# Mutating a minibinder against a nucleotidyltransferase domain

A phenylalanine on a helix is the landmark of this site, which also takes in leucines and aspartates on nearby strands. The target is a polymerase beta nucleotidyltransferase domain-containing protein from Oceanospirillaceae, and the binder is an 83-residue helical miniprotein.

Target sequence: MTNDGASSARELVLRLLSGALGPGIEVYVFGSRARGDACHASDLDVLLRSTTPIGFAELAEASERLSESDLPFSVDLLDDARISDAFRQRIDVDLVSWGRTD

Starting binder: DDEEELEREIERILEEFREDVQYFMRNVRDDDARRFIRFAIRYFERQFIYNPDDDLDYDERVRDFKRQFDEVLEEILRELRRR

Predicted starting complex, target first:
């Protein structure tokens, strides 16, 4: 319904993730959009942090809801519990919090 | 040229992986299973391409990638049985 830019995208992403995954999941972005060098069509790289690993079925459902939404870009979801320590260290300096699911 | 040859080998392995999965997908009729498997494919291709371990043996990376994918596939099928 809204198309006001980045604030609308953040709100939509958080709403969809909350519906698919439930409350209490921290949502971070990284990559080109977190660094500020993204173009309009760049993917949004999202790191999810939870106290327990998120099931792949739940991740797939969340990803599908995002892909079917009005977002003008694709969203790539990663679970912090399912990435290597080396990769986590590489992106940690770029992480930007978008908030928490509710 | 060593880097060009490595790049070609990576492309061969990824193409072979995609062909195997596409063949597997032809026999999967459940729409939810197909969606979850496609997500897993994209997830693991991204890890293989964008998160290489610089010190890993190339064959070890491929075997580890395939093993992790099989574990996720089993998890997806287990989850679908609970529905």
């Amino acid at each position: 319904m809204t198309n006001d830019g980045a604030s609308s995208a953040r709100e939509l992403v958080l709403r969809l993730l909350s519906g698919a995954l439930g409350p209490g999941i921290e949502v971070y972005v990284f990559g080109s959009r977190a660094r500020g060098d993204a173009c309009h069509a760049s993917d949004l790289d999202v790191l999810l942090r939870s106290t327990t690993p998120i099931g792949f079925a739940e991740l797939a459902e969340a990803s599908e809801r995002l892909s079917e939404s009005d977002l003008p870009f694709s969203v790539d979801l990663l679970d912090d519990a399912r990435i290597s320590d080396a990769f986590r260290q590489r992106i940690d300096v770029d992480l930007v919090s978008w908030g928490r699911t509710d | 040229d060593d880097e060009e040859e490595l790049e070609r080998e990576i492309e061969r392995i990824l193409e072979e992986f995609r062909e195997d999965v596409q063949y597997f997908m032809r026999n999967v009729r459940d729409d939810d299973a197909r969606r979850f498997i496609r997500f897993a494919i994209r997830y693991f291709e991204r890890q293989f391409i964008y998160n290489p371990d610089d010190d890993l043996d190339y064959d070890e990376r491929v075997r580890d990638f395939k093993r992790q994918f099989d574990e996720v596939l089993e998890e997806i099928l287990r989850e679908l049985r609970r529905r």

All structures here are computed, and every effect on binding is a model's judgment of the predicted interface rather than a measurement. Each mutant is built on the best design so far and replaces it only if it ranks higher.

## The binder's second and third helices

Versus the starting design, the mutant with Phe39 to Asp in helix 2 and Glu79 to Asp in helix 3 is probably the weaker binder. Neither design docks convincingly, so there are no contacts to compare. The mutant, which trades an aromatic ring for a charge and shortens an acid, is dropped.

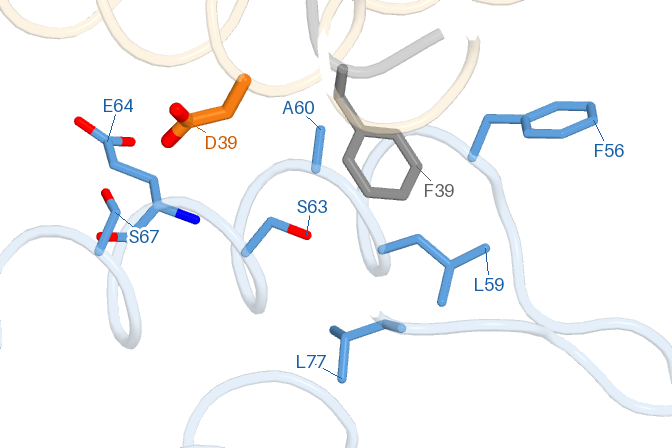
Phe39 to Asp near target Phe56, Leu59 and Ala60, with the old side chain gray, the new one orange and target residues blue. The close-ups each come from a single predicted structure, whose polar contacts are dashed; the text follows the consensus of the predictions, so the two can differ.

Per the model, Tyr43 to Trp in helix 2 with Arg83 to Tyr at the binder's tail probably impairs recognition of the target. Both add aromatic bulk, but the placement remains too uncertain to interpret, and neither is kept.

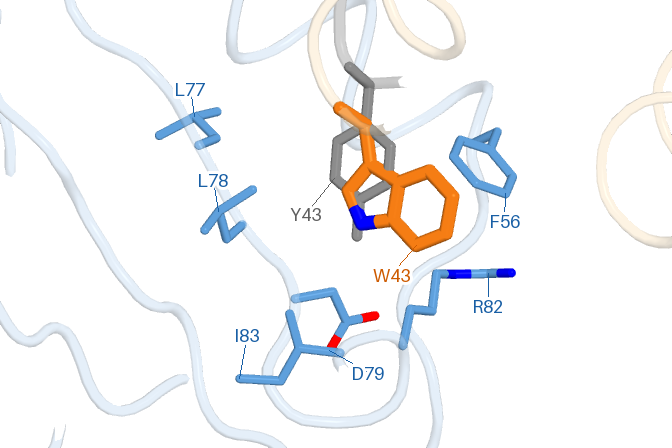
Tyr43 to Trp, with target Phe56, Leu78 and Arg82.

After Arg42 to Asn and Arg46 to Pro in helix 2, plus Glu79 to Tyr in helix 3, predicted affinity is reduced. Again no reliable complex emerges. Two positive charges go, and a mid-helix proline may disturb the backbone, though neither explanation is tested separately. The starting design stays.

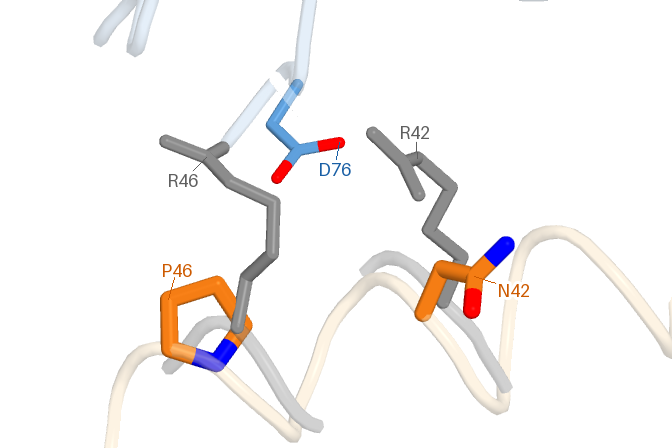
Arg46 to Pro and Arg42 to Asn near target Asp76, with the old binder laid onto the new pose.

Phe39 to Gln and Tyr43 to Leu in helix 2, with Ile76 to Met in helix 3, presumably make the binder inferior to the starting design. Helix 2 gives up two rings, but without a settled binding mode the cause is unclear. These mutations are discarded.

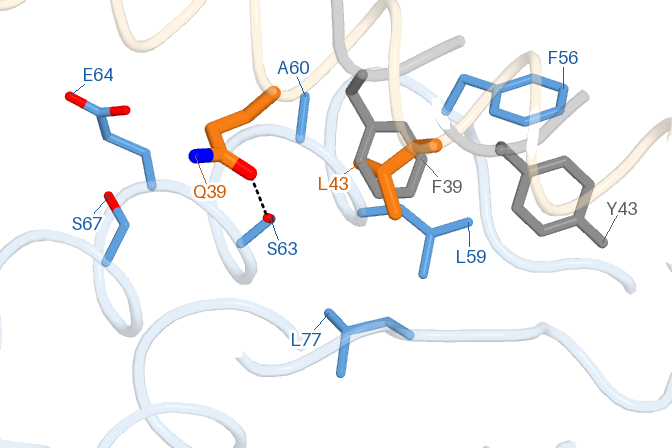
Tyr43 to Leu and Phe39 to Gln, with target Phe56, Leu59 and Leu77.

Following Phe36 to Ile, Gln47 to Ile and Tyr50 to Met, all in helix 2, modelled binding is enhanced. For the first time the binder has a credible position. Its Ile36 rests against target Phe56 and Ala57, Ile47 against Leu78, and Met50 against Phe87. Aliphatic side chains seem to suit this spread of nonpolar patches, although no one mutation can take the credit. All three are carried forward.

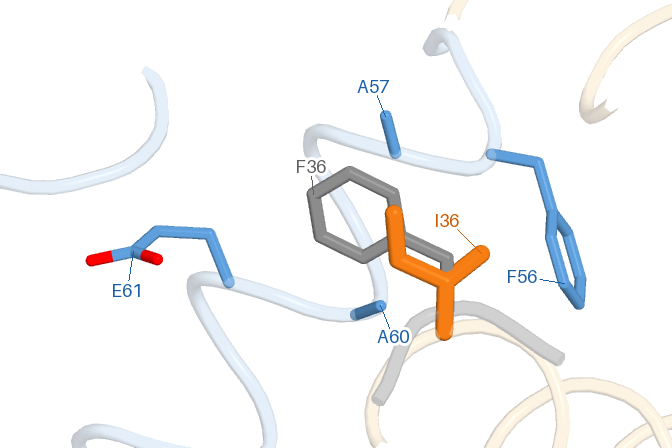
Phe36 to Ile, with target Phe56, Ala57 and Ala60.

## Facing the target's Phe56 helix

Versus the best design so far, the Arg35 to Lys mutant in helix 2 is probably an equally good binder. The arginine forms salt bridges with target Glu61 and Glu64 and a hydrogen bond to the Ala60 backbone. Lysine loses that bond but keeps both bridges and lies along Glu64, suggesting that the charge matters more than the group carrying it. Arg35 stays.

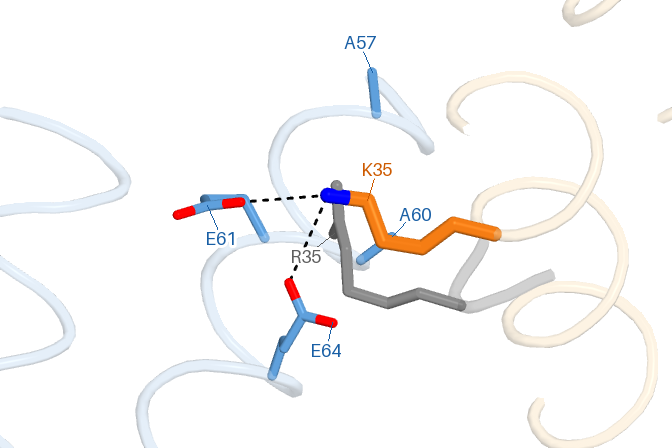
Arg35 to Lys, with target Ala60, Glu61 and Glu64.

In the model, combining Ile36 to Val, Ala40 to Val and Tyr43 to Phe in helix 2 probably impairs recognition. Beforehand, all three residues touch target Phe56, with Ile36 also reaching Ala57 and Tyr43 reaching Leu78 and Arg82. Afterward, the binder cannot be placed with confidence. Reshaping three neighbors of one ring may spoil the fit, and the set is rejected.

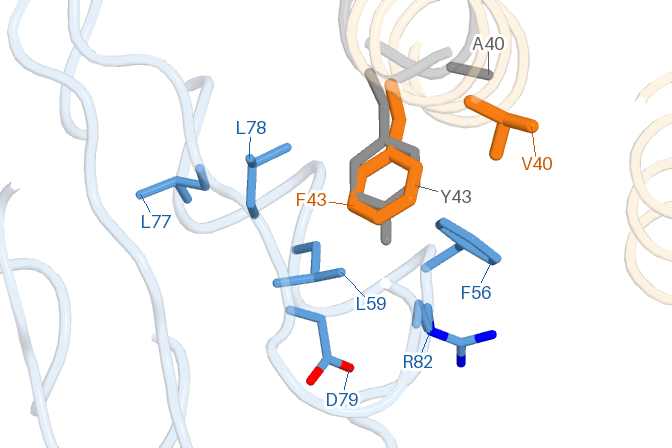
Tyr43 to Phe and Ala40 to Val, with target Phe56, Leu78 and Arg82.

Predicted affinity after Phe39 to Leu, alone in helix 2, is reduced. The binder's ring spans target Phe56, Leu59, Ala60, Ser63 and Leu77, and with leucine the docking becomes uncertain. Being nonpolar is apparently not enough here; a shorter, branched side chain may fit this patch poorly. Phe39 is retained.

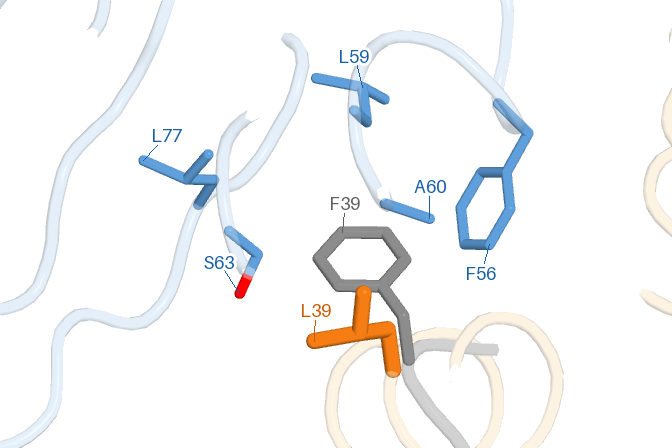
Phe39 to Leu, with target Phe56, Leu59, Ala60, Ser63 and Leu77.

Tyr43 to Met and Asn51 to Ser in helix 2, with Asp59 to Glu in helix 3, presumably make the binder superior to the best design so far. Met43 covers the same target residues as the tyrosine: Phe56, Leu78 and Arg82. Ser51 gives up the asparagine's hydrogen bond to target Ser84 and its packing on Phe87, now only grazing Phe87 and Arg90. Binder position 59 has no lasting contact either way.

Nearby, binder Phe44 gains target Arg82 and Ile47 gains Ile83. A flexible methionine may let the helix settle more closely, but it is not tested alone. All three mutations are kept.

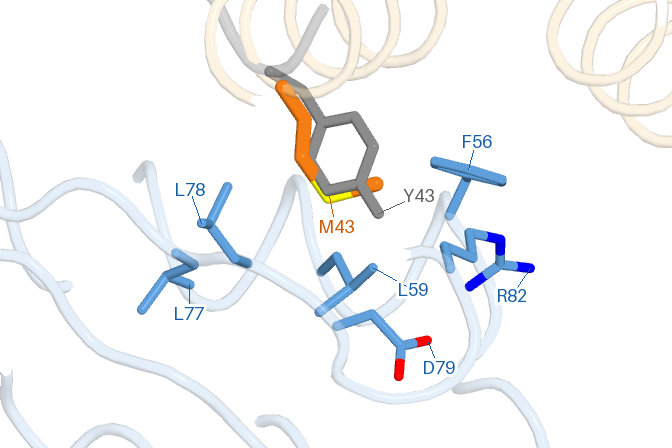
Tyr43 to Met, with target Phe56, Leu78 and Arg82.

## The acidic patches and the packing between them

Following Arg46 to His in helix 2, computed binding is essentially unaltered. Arginine forms salt bridges with target Asp45 and Asp76. Histidine instead hydrogen-bonds to Asp45, stays against Asp76 and adds Leu78, which may offset the lost bridges. Arg46 remains.

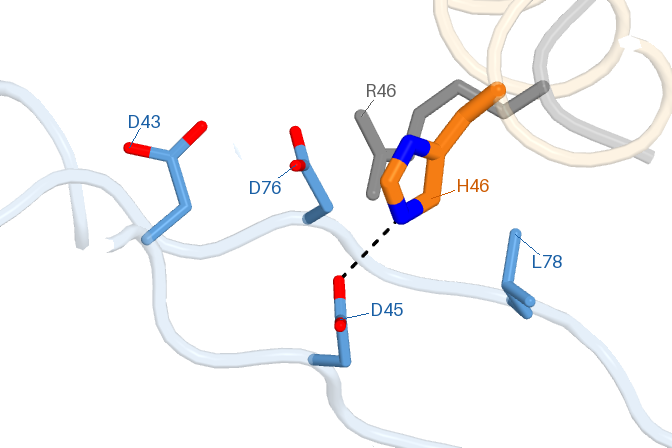
Arg46 to His, with target Asp45, Asp76 and Leu78.

Against the best design so far, the mutant with Arg35 to Glu, Phe39 to Tyr and Ser51 to Gly in helix 2 is probably the weaker binder. Glu35 replaces a salt bridge to target Glu64 with a negative charge close to both Glu61 and Glu64. Tyr39 keeps the ring's contacts and adds a hydrogen bond to the target's Leu77 backbone, while Gly51 only brushes Arg90. Binder Ala40 and Phe44 lose target Phe56, and Phe44 also loses Arg82. Charge repulsion is a plausible but unproven cause, and none of the three is kept.

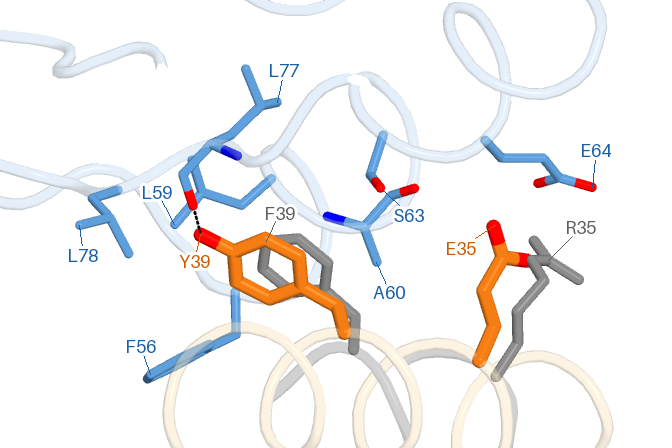
Phe39 to Tyr and Arg35 to Glu, with target Leu59, Glu64 and Leu77.

Per the model, Phe39 to Met with Phe44 to Leu, both in helix 2, probably leaves recognition intact. Met39 holds only target Leu59 and Ala60, and Leu44 lets go of Phe56 and Arg82. The contacts do not explain why this costs so little. Unbranched methionine may adapt at position 39 where leucine does not, though the surrounding design has also changed. Both phenylalanines stay.

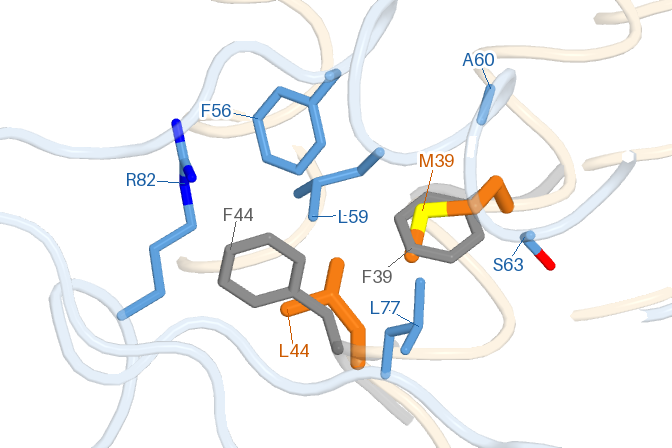
Phe39 to Met and Phe44 to Leu, with target Phe56, Leu59, Ala60 and Arg82.

With Arg42 to Met, Phe44 to Val and Arg46 to Leu in helix 2, expected affinity is reduced. Met42 loses the salt bridges to target Asp43 and Asp76, and Val44 no longer reaches Phe56 or Arg82. Leu46 lies against Asp76 and Leu78 but cannot bridge to Asp45 or Asp76. Since histidine at 46 and leucine at 44 are tolerated in other mutants, the likely problem is leaving the aspartates without either polar partner. The set is dropped.

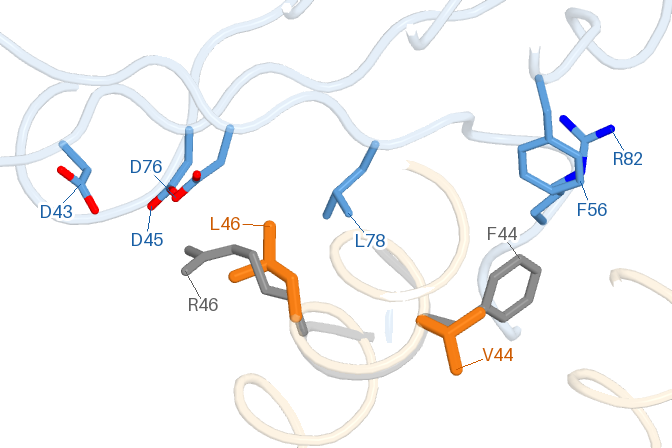
Arg46 to Leu and Phe44 to Val, with target Asp45, Phe56, Asp76 and Arg82.

Phe44 to Tyr, alone in helix 2, presumably makes the binder superior to the best design so far. Tyrosine keeps target Phe56 but loses Arg82. Binder Glu79 gains a hydrogen bond to the target's Ala57 backbone, while Phe39 and Met43 slip off Phe56. The hydroxyl has no evident target partner, so the benefit may come from a small shift in seating. Tyr44 is carried forward.

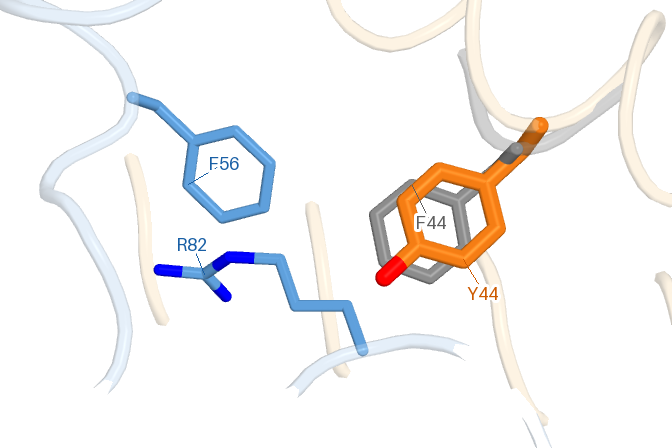
Phe44 to Tyr, with target Phe56 and Arg82.

Following Arg35 to Leu and Arg46 to Lys in helix 2, plus Glu75 to Ile in helix 3, modelled binding is sharply reduced. Leu35 touches target Ala60 but forfeits the Glu64 salt bridge. Ile75 loses both the glutamate's packing on target Phe56 and its bridge to Arg82. Binder Glu79 also loses its hydrogen bonds to the Phe56 and Ala57 backbone, although Pro52 picks up target Ala86. Lys46 preserves the arginine's contacts, so suspicion falls on the other two mutations. The mutant is discarded.

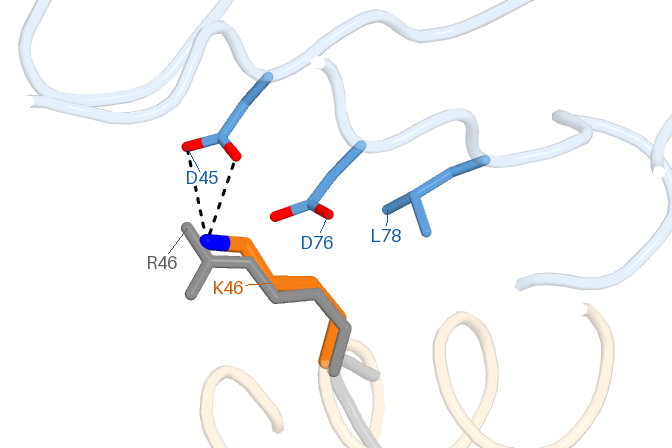
Arg46 to Lys, with target Asp45, Asp76 and Leu78.

## The rim and the supporting helices

Versus the best design so far, the Leu6 to Tyr mutant in helix 1 is probably an equally good binder. Neither side chain engages the target. Binder Met43 picks up target Leu59 and Leu77, and Pro52 picks up Ala86, without a net effect. Leu6 stays.

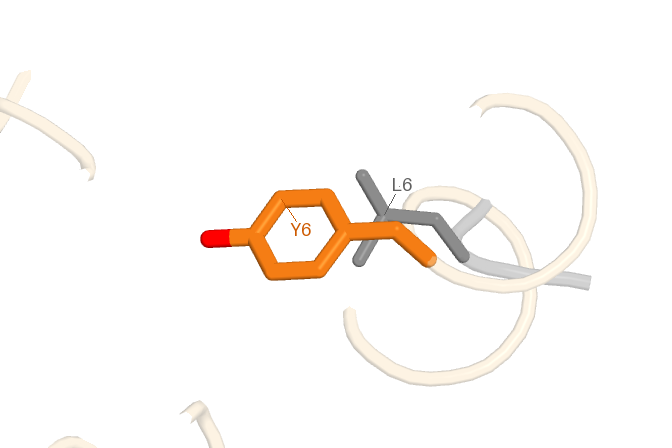
Leu6 to Tyr, with no target residue close enough to draw.

According to the model, Arg46 to Lys and Pro52 to Gly in helix 2, with Tyr58 to Leu in helix 3, probably enhance recognition. Lys46 keeps the bridges to target Asp45 and Asp76 and now packs against Asp76 as well as Leu78. Gly52 loses the proline's contact with target Arg90, and position 58 remains off the interface.

Meanwhile, binder Met43 gains target Phe56 and Leu59, and a backbone hydrogen bond links Met50 to Arg90. Glycine may relax the end of the helix, though its share cannot be separated. All three are kept.

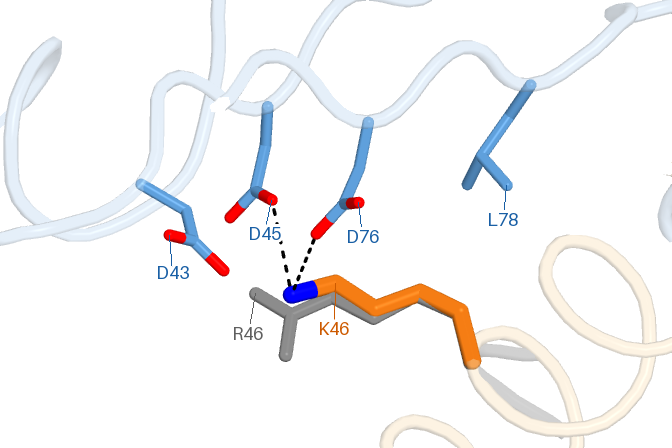
Arg46 to Lys, with target Asp43, Asp45, Asp76 and Leu78.

Predicted affinity after Ala40 to Ile in helix 2 and Phe65 to Leu in helix 3 is greatly reduced. Ile40 still touches target Phe56, but binder Tyr44 and Ile76 lose that ring and Met43 loses Leu59. Binder Arg35 gains a bridge to target Glu61, evidently too little to compensate. The bulkier residue at 40 may hold its neighbors away, which would also fit the earlier valine mutant. Position 65 never contacts the target but could affect the binder's own packing. Neither mutation is kept.

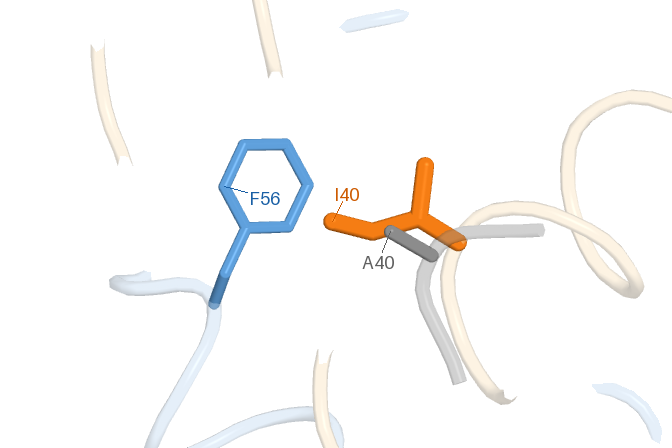
Ala40 to Ile, with target Phe56.

Lys66 to Arg and Leu80 to Ile, both in helix 3, presumably make the binder superior to the best design so far. Neither position has a persistent target contact before or after, so contacts do not account for the gain from these conservative swaps. Both are kept.

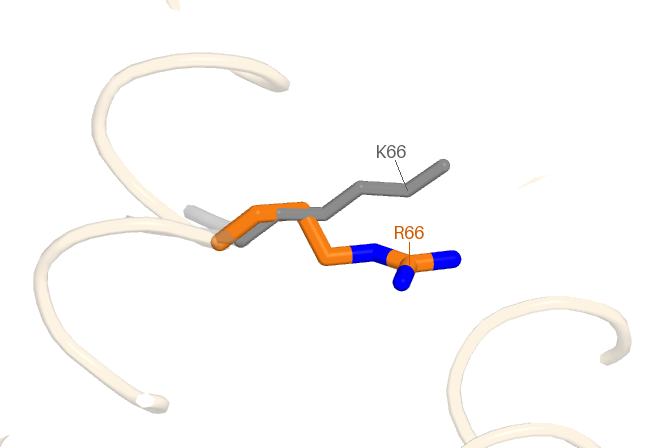
Lys66 to Arg, with no target residue close enough to draw.

## What this target wants

That last mutant is the best design overall, with a confidently modelled interface and predicted binding far better than at the start.

Final binder: DDEEELEREIERILEEFREDVQYFMRNVRDDDARRIIRFAIRMYEKIFIMSGDDDLDLEERVRDFRRQFDEVLEEILREIRRR

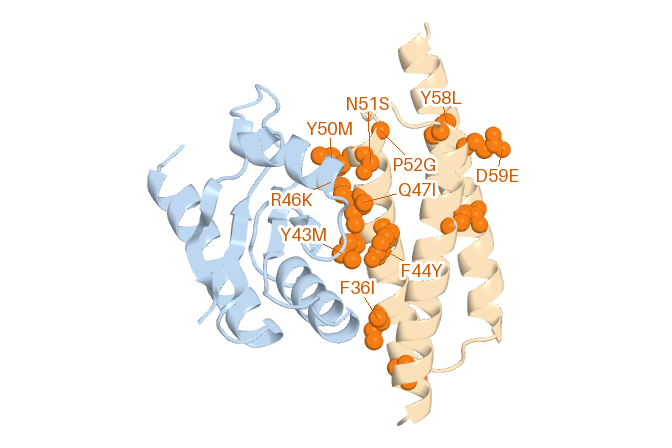
The whole final complex, with the target pale blue, the binder pale orange and side chains that differ from the start as orange spheres.

The predictions favor a largely nonpolar collar around target Phe56, formed by binder Ile36, Ala40, Met43 and Tyr44 in helix 2 and Val72, Glu75 and Ile76 in helix 3. Tyrosine outperforms phenylalanine at 44, and position 40 seems best left small. Binder Phe39 covers target Leu59, Ala60 and Ser63, where methionine appears tolerable too. Aliphatic residues continue the strip, with Ile47 on target Leu78 and Ile83, and Met50 on Phe30 and Phe87.

Along the edge, the model favors complementary charges. Binder Arg35 pairs with target Glu64, Arg42 with Asp76, Lys46 with Asp45 and Asp76, and Asp53 with Arg90. Lysine also serves at 35, and histidine at 46.

The clearest thing to avoid is leucine at 39, which is predicted to weaken binding on its own. On evidence from combined mutations, the predictions also disfavor branched bulk at 40, an acid at 35, and nonpolar replacements for the charged residues at 35, 42, 46 and 75.